# Redesigning a minibinder for GTP-dependent dephospho-CoA kinase

The target is the GTP-dependent dephospho-CoA kinase from Acidilobus, possibly one domain of it.

Target sequence: MSGQLRRIVEMQDWVKVICLGDVVSAYCMESARLPDVIVFDGKTQRAESKFVKEDLLRGMGFGLVEVSNPPGGLSVEAMETLCDAINSYNGRIAIKVNGEEDMLTLAALSCAPANSLIIYGIPNRGAAVVVTNTIISHEVQTRLLRLVPSSIMVQA

Starting binder sequence: MIFYFPFKNDDKVLFIDDDGDEKEISLPEFIYHIFKSSGPKIKEVYYYYDDDDDVFVFIFKFN

Predicted structure:
Amino acid sequence: MSGQLRRIVEMQDWVKVICLGDVVSAYCMESARLPDVIVFDGKTQRAESKFVKEDLLRGMGFGLVEVSNPPGGLSVEAMETLCDAINSYNGRIAIKVNGEEDMLTLAALSCAPANSLIIYGIPNRGAAVVVTNTIISHEVQTRLLRLVPSSIMVQA
Amino acid sequence: MIFYFPFKNDDKVLFIDDDGDEKEISLPEFIYHIFKSSGPKIKEVYYYYDDDDDVFVFIFKFN
Repeated sequence: MSGQLRRIVEMQDWVKVICLGDVVSAYCMESARLPDVIVFDGKTQRAESKFVKEDLLRGMGFGLVEVSNPPGGLSVEAMETLCDAINSYNGRIAIKVNGEEDMLTLAALSCAPANSLIIYGIPNRGAAVVVTNTIISHEVQTRLLRLVPSSIMVQA
Repeated sequence: MIFYFPFKNDDKVLFIDDDGDEKEISLPEFIYHIFKSSGPKIKEVYYYYDDDDDVFVFIFKFN
């Protein structure tokens, strides 16, 4: 898997490379082009999280940010942090999620610029690779995100 | 609940399984996996292609 992901990441100059999930984030970091954003929960896998090591992230030039995201939902904190990391920062950001990161893949689809690469680890199955475009981001932003529970809808 | 997701038919997703086997999946199938992975709130989700206007139709059944 890592060699296949490396080939994909290196095959063209993607606008952004976003990797979501502990395993795929570690594999993305094996590429010559480092991902712009990784998203991982680190804590889900006991004391033996051997995929993403936080102390190594700083040595590789990643800023580390921690957010909370409820299971089955997408908090505004998590969504804003991810979309800012993708679009507003010039550098590499690692986002550690307290909770679940799965719905952050929808957030990335909604706000990533076109011709970006989104790599999502599907638990117990493998990895999915998406090349973004404006049609995808528009449909996710306007239609799909409202299907996802948000912990802060009342706080707006 | 019924959800319509219009997109281009040539928007494809590469899937690489844990054994390293590659296949192409549709964008609706990828979205299905995101919702499926996100916990037990969804009893069933499935989708089909409606060739009237190049749209995929998602049907969600909740517990």

Every structure here is a computer model, and every verdict on binding comes from a score computed on the predicted interface, not from a measurement.

## Step 1: I16V + E22R

Both substitutions were in neighboring strands of the binder. I16, in strand 2, packed against the target's Q4 and paired backbone to backbone with its A127. E22, in strand 3, made a hydrogen bond to Q4 and a salt bridge with R7 of the target.

The pair was predicted to bind far more weakly, so the starting design remained the reference. The model gave no reliable placement for the variant. A likely factor is charge: R22 would face the target's R7 with a like charge where E22 had an opposite one.

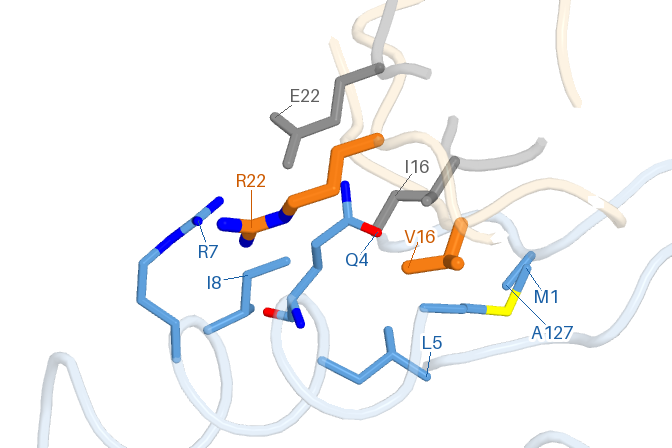
Close-up of I16V + E22R laid onto the reference's pose, with old side chains in gray, new ones in orange and target residues M1, Q4, L5, R7, I8 and A127 in blue. Dashes in these pictures mark polar contacts in a single prediction; only those that persist from model to model count as bonds in the text.

## Step 2: I16G + F35I

I16 was changed again, this time to glycine, together with F35 in the binder's helix. F35 packed against M103, L106, L147 and V148 of the target, a greasy patch.

This version was expected to be a weaker binder, and the reference stood. Its pose was too uncertain to read contacts from. Both substitutions removed nonpolar bulk, which may have cost packing, but the pair can't be separated.

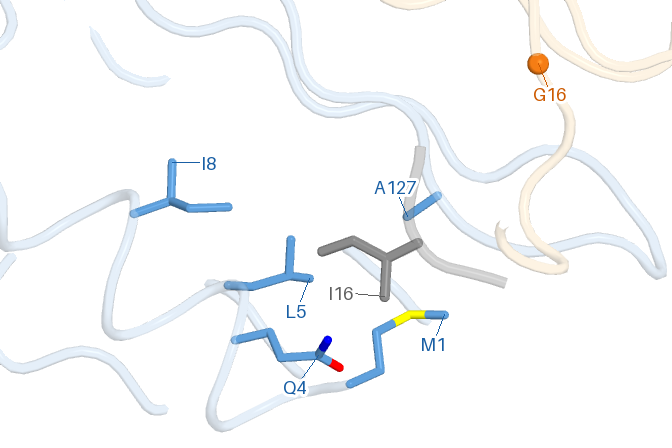
Close-up of I16G laid onto the reference's pose, with target residues M1, Q4, L5, I8 and A127.

## Step 3: V13W + G20L + H33Y

V13, in strand 2, packed on the target's A128 and V130. G20, in strand 3, made a hydrogen bond to Q4 through its backbone. H33, in the helix, rested on I122.

By the score, the triple substitution was inferior by a wide margin, and the reference was kept. No trustworthy pose came with it. Tryptophan is much larger than valine and may not have fitted at position 13, though any of the three could be to blame.

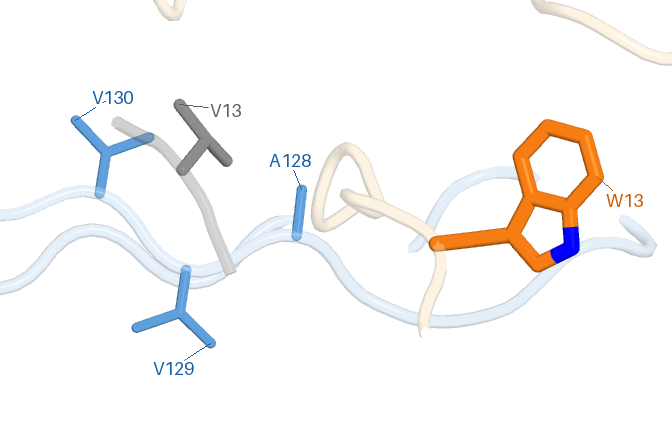
Close-up of V13W laid onto the reference's pose, with target residues A128, V129 and V130.

## Step 4: I16Y + F60Y

Here I16 became a large aromatic residue, and F60, in strand 5, gained a hydroxyl group. F60 had packed on the target's L147.

The change was predicted to weaken binding, leaving the reference in place. The new contacts could not be assigned with confidence. Tyrosine is bulkier and more polar than isoleucine, which may have suited position 16 poorly, but F60Y could have contributed as well.

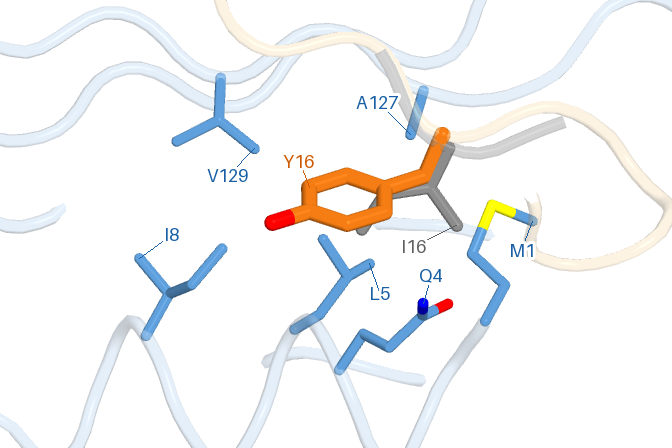
Close-up of I16Y, with target residues M1, Q4, L5, I8, A127 and V129.

## Step 5: F3I + P6K + D17E

F3 and P6 sat in strand 1, where F3 packed on the target's L147 and P6 came only lightly near R143. D17, in strand 2, grazed M1, R125 and G126.

Binding was predicted to be much weaker, and the reference did not change. Again the modelled pose was unreliable. One plausible contributor is K6, which would bring a positive charge toward the target's positive R143.

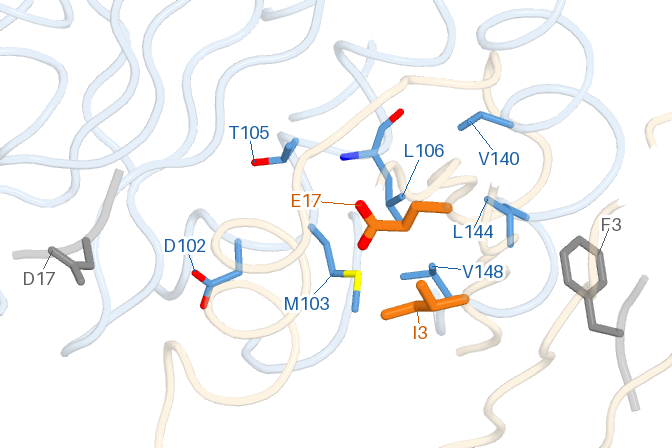
Close-up of F3I and D17E laid onto the reference's pose, with target residues D102, M103, T105, L106, V140, L144 and V148.

## Step 6: H33Y + S37N + P40F

These substitutions ran from the helix into the loop after it. H33 packed on the target's I122 and S37 on its P123, while P40 had no steady contact.

The triple was expected to be a stronger binder and became the new reference. Y33 packed on I122 and R125 and made a hydrogen bond to R125. N37 made one to Y120 and packed on D102. F40 covered G72, G73 and M103. The binder's D18 also gained hydrogen bonds to the backbone of R125 and G126. The added aromatic surface probably helped, though the shares of the three are unknown.

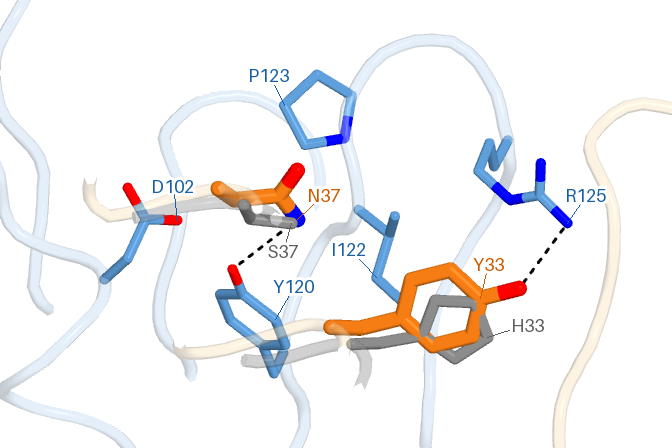
Close-up of S37N and H33Y, with target residues D102, Y120, I122, P123 and R125.

## Step 7: F15L + F60L

F15, in strand 2, packed across the target's I122, R125, G126, A127 and A128. F60 no longer had a steady contact with the target in this reference.

The pair was superior by the score and was carried forward. The contacts don't explain why: L15 only skimmed the residues F15 had covered, L60 touched nothing on the target, and D18 lost its side-chain hydrogen bonds to the backbone of R125 and G126. N37 did pick up packing on P123.

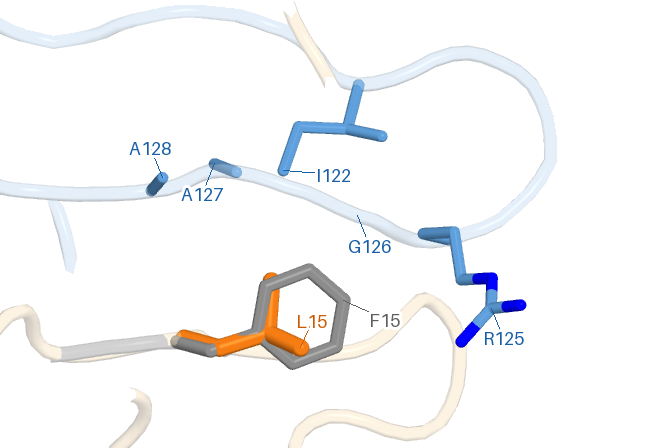
Close-up of F15L, with target residues I122, R125, G126, A127 and A128.

## Step 8: L14P

L14 sat in strand 2, where its backbone paired with that of the target's V129.

As a single substitution, L14P was predicted to bind more weakly, and the reference held. The pairing with V129 was still modelled, and L15, I16 and I31 gained packing on A127, M1 and L144. However, Y4 lost its backbone hydrogen bond to R143, and F5 lost its packing on E139 and V140. Proline has no backbone N–H to offer and tends to disturb strands, which may be the cause.

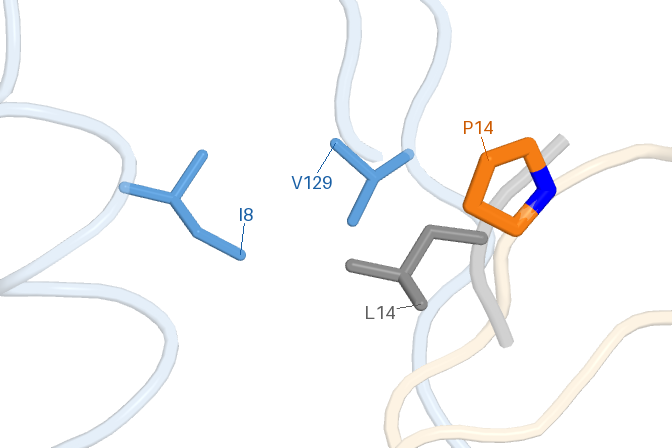
Close-up of L14P, with target residues I8 and V129.

## Step 9: P6K + I31L

P6 now packed on the target's R143, and I31, in the helix, packed on L106.

Together the substitutions were predicted to weaken binding greatly, so the reference stayed. The model did not settle on a dependable pose. Like charges at K6 and R143 offer a possible reason, but this pair alone could not rule out I31L.

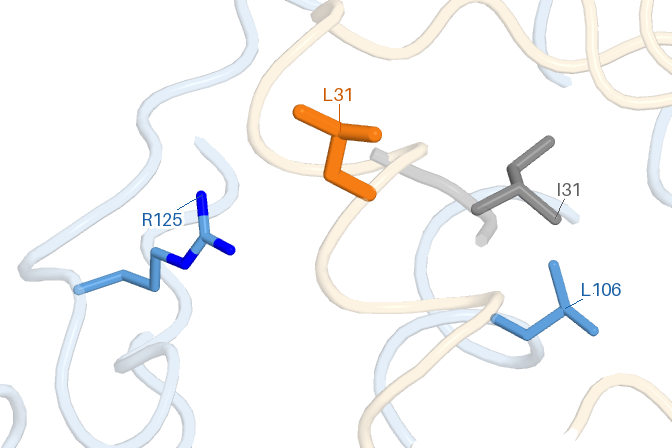
Close-up of I31L laid onto the reference's pose, with target residues L106 and R125.

## Step 10: L14F + F40Q

L14 was changed once more, along with F40, which lay over G72, G73 and M103 of the target.

The result was expected to be a far weaker binder, and the reference was retained. Contacts could not be read reliably. Glutamine is polar and lacks the aromatic ring that had packed on M103, a possible loss, although L14F may have mattered as much.

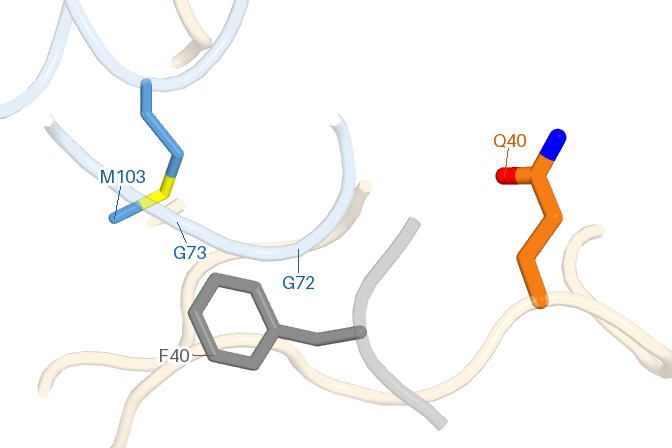
Close-up of F40Q laid onto the reference's pose, with target residues G72, G73 and M103.

## Step 11: F58L

F58 was in strand 5 and had no steady contact with the target.

This lone substitution was predicted to strengthen binding, and it set a new reference. L58 did not touch the target either. Instead, F7 in strand 1 gained packing on I135, I136 and E139. The effect therefore seems indirect, and the contacts don't show how it arose.

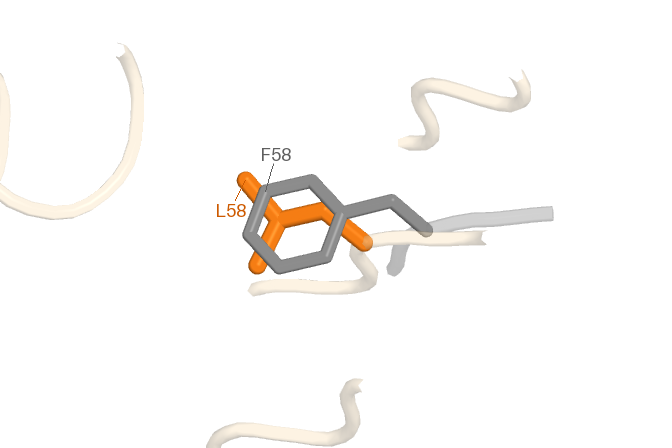
Close-up of F58L, where no target residue is close enough to be drawn.

## Step 12: D11E + G20F

D11, in a loop, made a hydrogen bond to the target's N133 and packed on I136. G20 still made its backbone hydrogen bond to Q4.

The pair was predicted to bind more tightly and was adopted as the reference. E11 kept the bond to N133 but lost I136. F20 kept the backbone bond to Q4 and added packing on M1, a nonpolar match that may have helped. Elsewhere, Y4, L14 and L15 gained packing on R143, V129 and G126, and the binder's K23 no longer sat close to the like-charged R125.

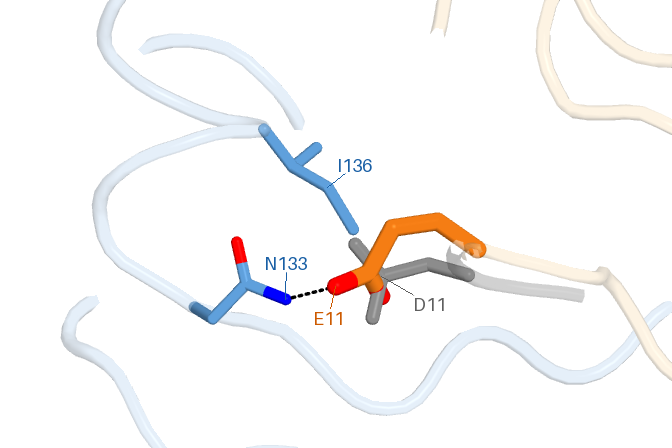
Close-up of D11E, with target residues N133 and I136.

## Step 13: F20L + Y33E

F20 packed on the target's M1, while Y33 packed on I122 and R125 and made a hydrogen bond to R125.

The double substitution was inferior by the score and was not kept. Locally little seemed lost: L20 held both of F20's contacts, and E33 formed a salt bridge with R125. But L27 lost packing on L109, and F30 lost I122. Giving up two aromatic rings may have cost more than the new charge pair returned.

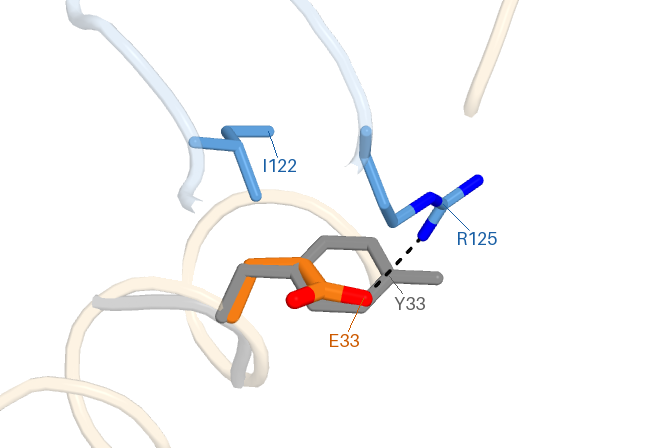
Close-up of Y33E, with target residues I122 and R125.

## Step 14: F5V + Y33Q + I34W

F5, in strand 1, packed on the target's E139, V140 and R143. Y33 had the contacts just described, and I34, in the helix, packed on M103, T105, L106 and Y120.

This triple was predicted to be a much weaker binder, and the reference stood. Its pose was not dependable. Tryptophan may be too large for the space I34 filled, but the three effects can't be told apart.

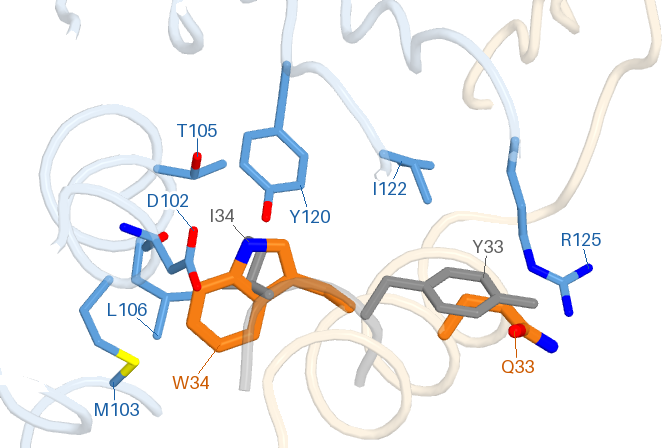
Close-up of I34W and Y33Q laid beside target residues D102, M103, T105, L106, Y120, I122 and R125.

## Step 15: I31L

I31L now came alone, at the helix position that packed on the target's L106.

It was expected to bind more weakly, and the reference was unchanged. L31 made only slight contact with L106 and L109. E11 and V13 gained packing on I136 and A128, but F7 lost I135 and I136, and L27 lost L109. Leucine is as nonpolar as isoleucine, so the difference probably lies in side-chain shape.

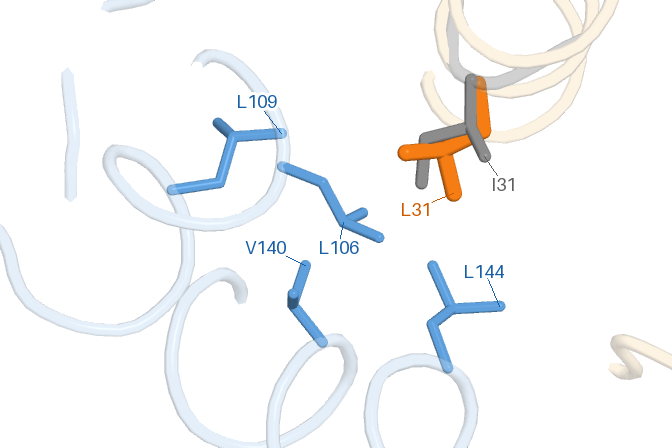
Close-up of I31L, with target residues L106, L109, V140 and L144.

## Step 16: F3K + F30L

F3 packed on the target's R143 and L147. F30, in the helix, covered T105, L109, Y120, I122, A128 and V130.

The pair was predicted to weaken binding, and the reference was kept. K3 made only passing contact with L147, and L30 kept just Y120. New hydrogen bonds from the backbone of P6 to R143 and from D18 to the backbone of R125 did not make up for this. The lost aromatic packing is a likely reason, with the split between the two unknown.

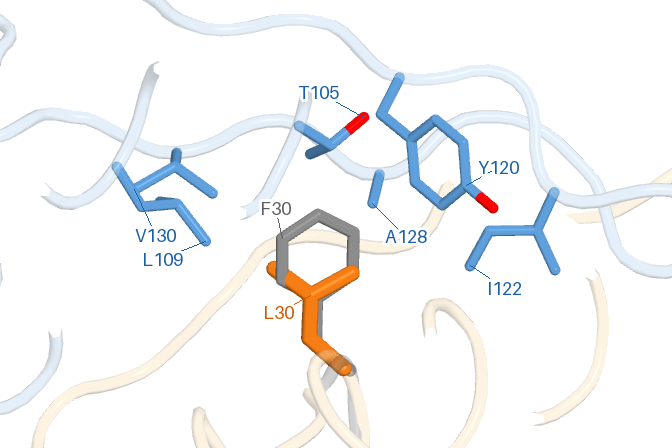
Close-up of F30L, with target residues T105, L109, Y120, I122, A128 and V130.

## Step 17: P6K

P6K was now tested by itself, against a reference in which P6 packed on the target's R143.

Predicted binding dropped sharply, and the reference remained. No firm pose emerged. With no other substitution involved, the loss belongs to P6K, and repulsion between K6 and R143 is a reasonable inference.

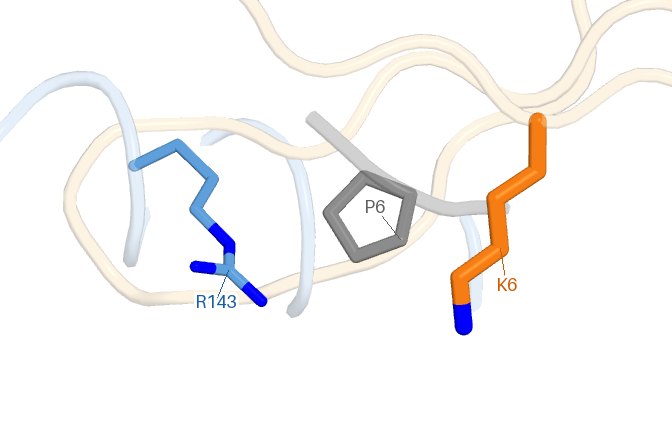
Close-up of P6K laid onto the reference's pose, with target residue R143.

## The final design

The best design overall was the one from step 12, predicted to bind far more tightly than the starting design.

Final binder sequence: MIFYFPFKNDEKVLLIDDDFDEKEISLPEFIYYIFKNSGFKIKEVYYYYDDDDDVFVLILKFN

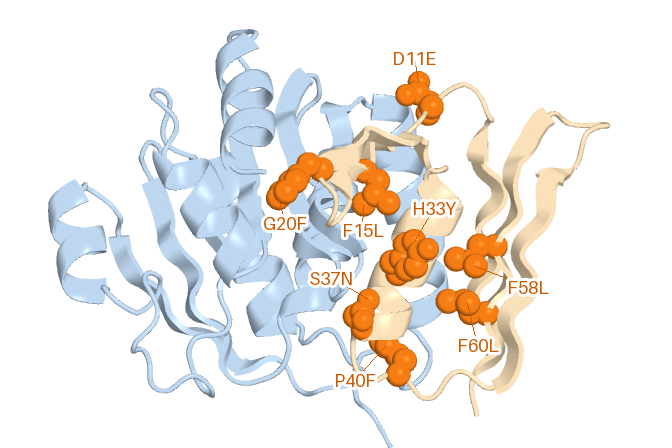
The whole final complex, with the target in pale blue, the binder in pale orange and the side chains that differ from the start as orange spheres.

## What this target wants from a binder

The predictions favor a nonpolar helix face: F30, I31, I34 and F35 against the target's M103, L106, L109 and Y120. Isoleucine is preferred to leucine at 31, as a single substitution showed. Smaller side chains at 30 and 35, and tryptophan at 34, appeared only in weaker combinations, so those warnings are tentative.

In strand 1, F3, F5 and F7 supply nonpolar packing around I135, I136, R143 and L147. Position 6 should avoid lysine, the clearest warning here, since R143 is close by. In strand 2, L14 and I16 pair with the backbone of V129 and A127. Proline at 14 is disfavored, and valine, glycine and tyrosine at 16 all came in weaker combinations.

Near R7 and R125, the predictions favor E22 and Y33, which suit positive partners through charge and hydrogen bonding. Even so, a salt bridge from E33 did not rescue its pair. Aromatic residues at 20 and 40 look useful over M1 and M103, though both arrived with other changes. Finally, F58L suggests that positions away from the interface deserve attention too.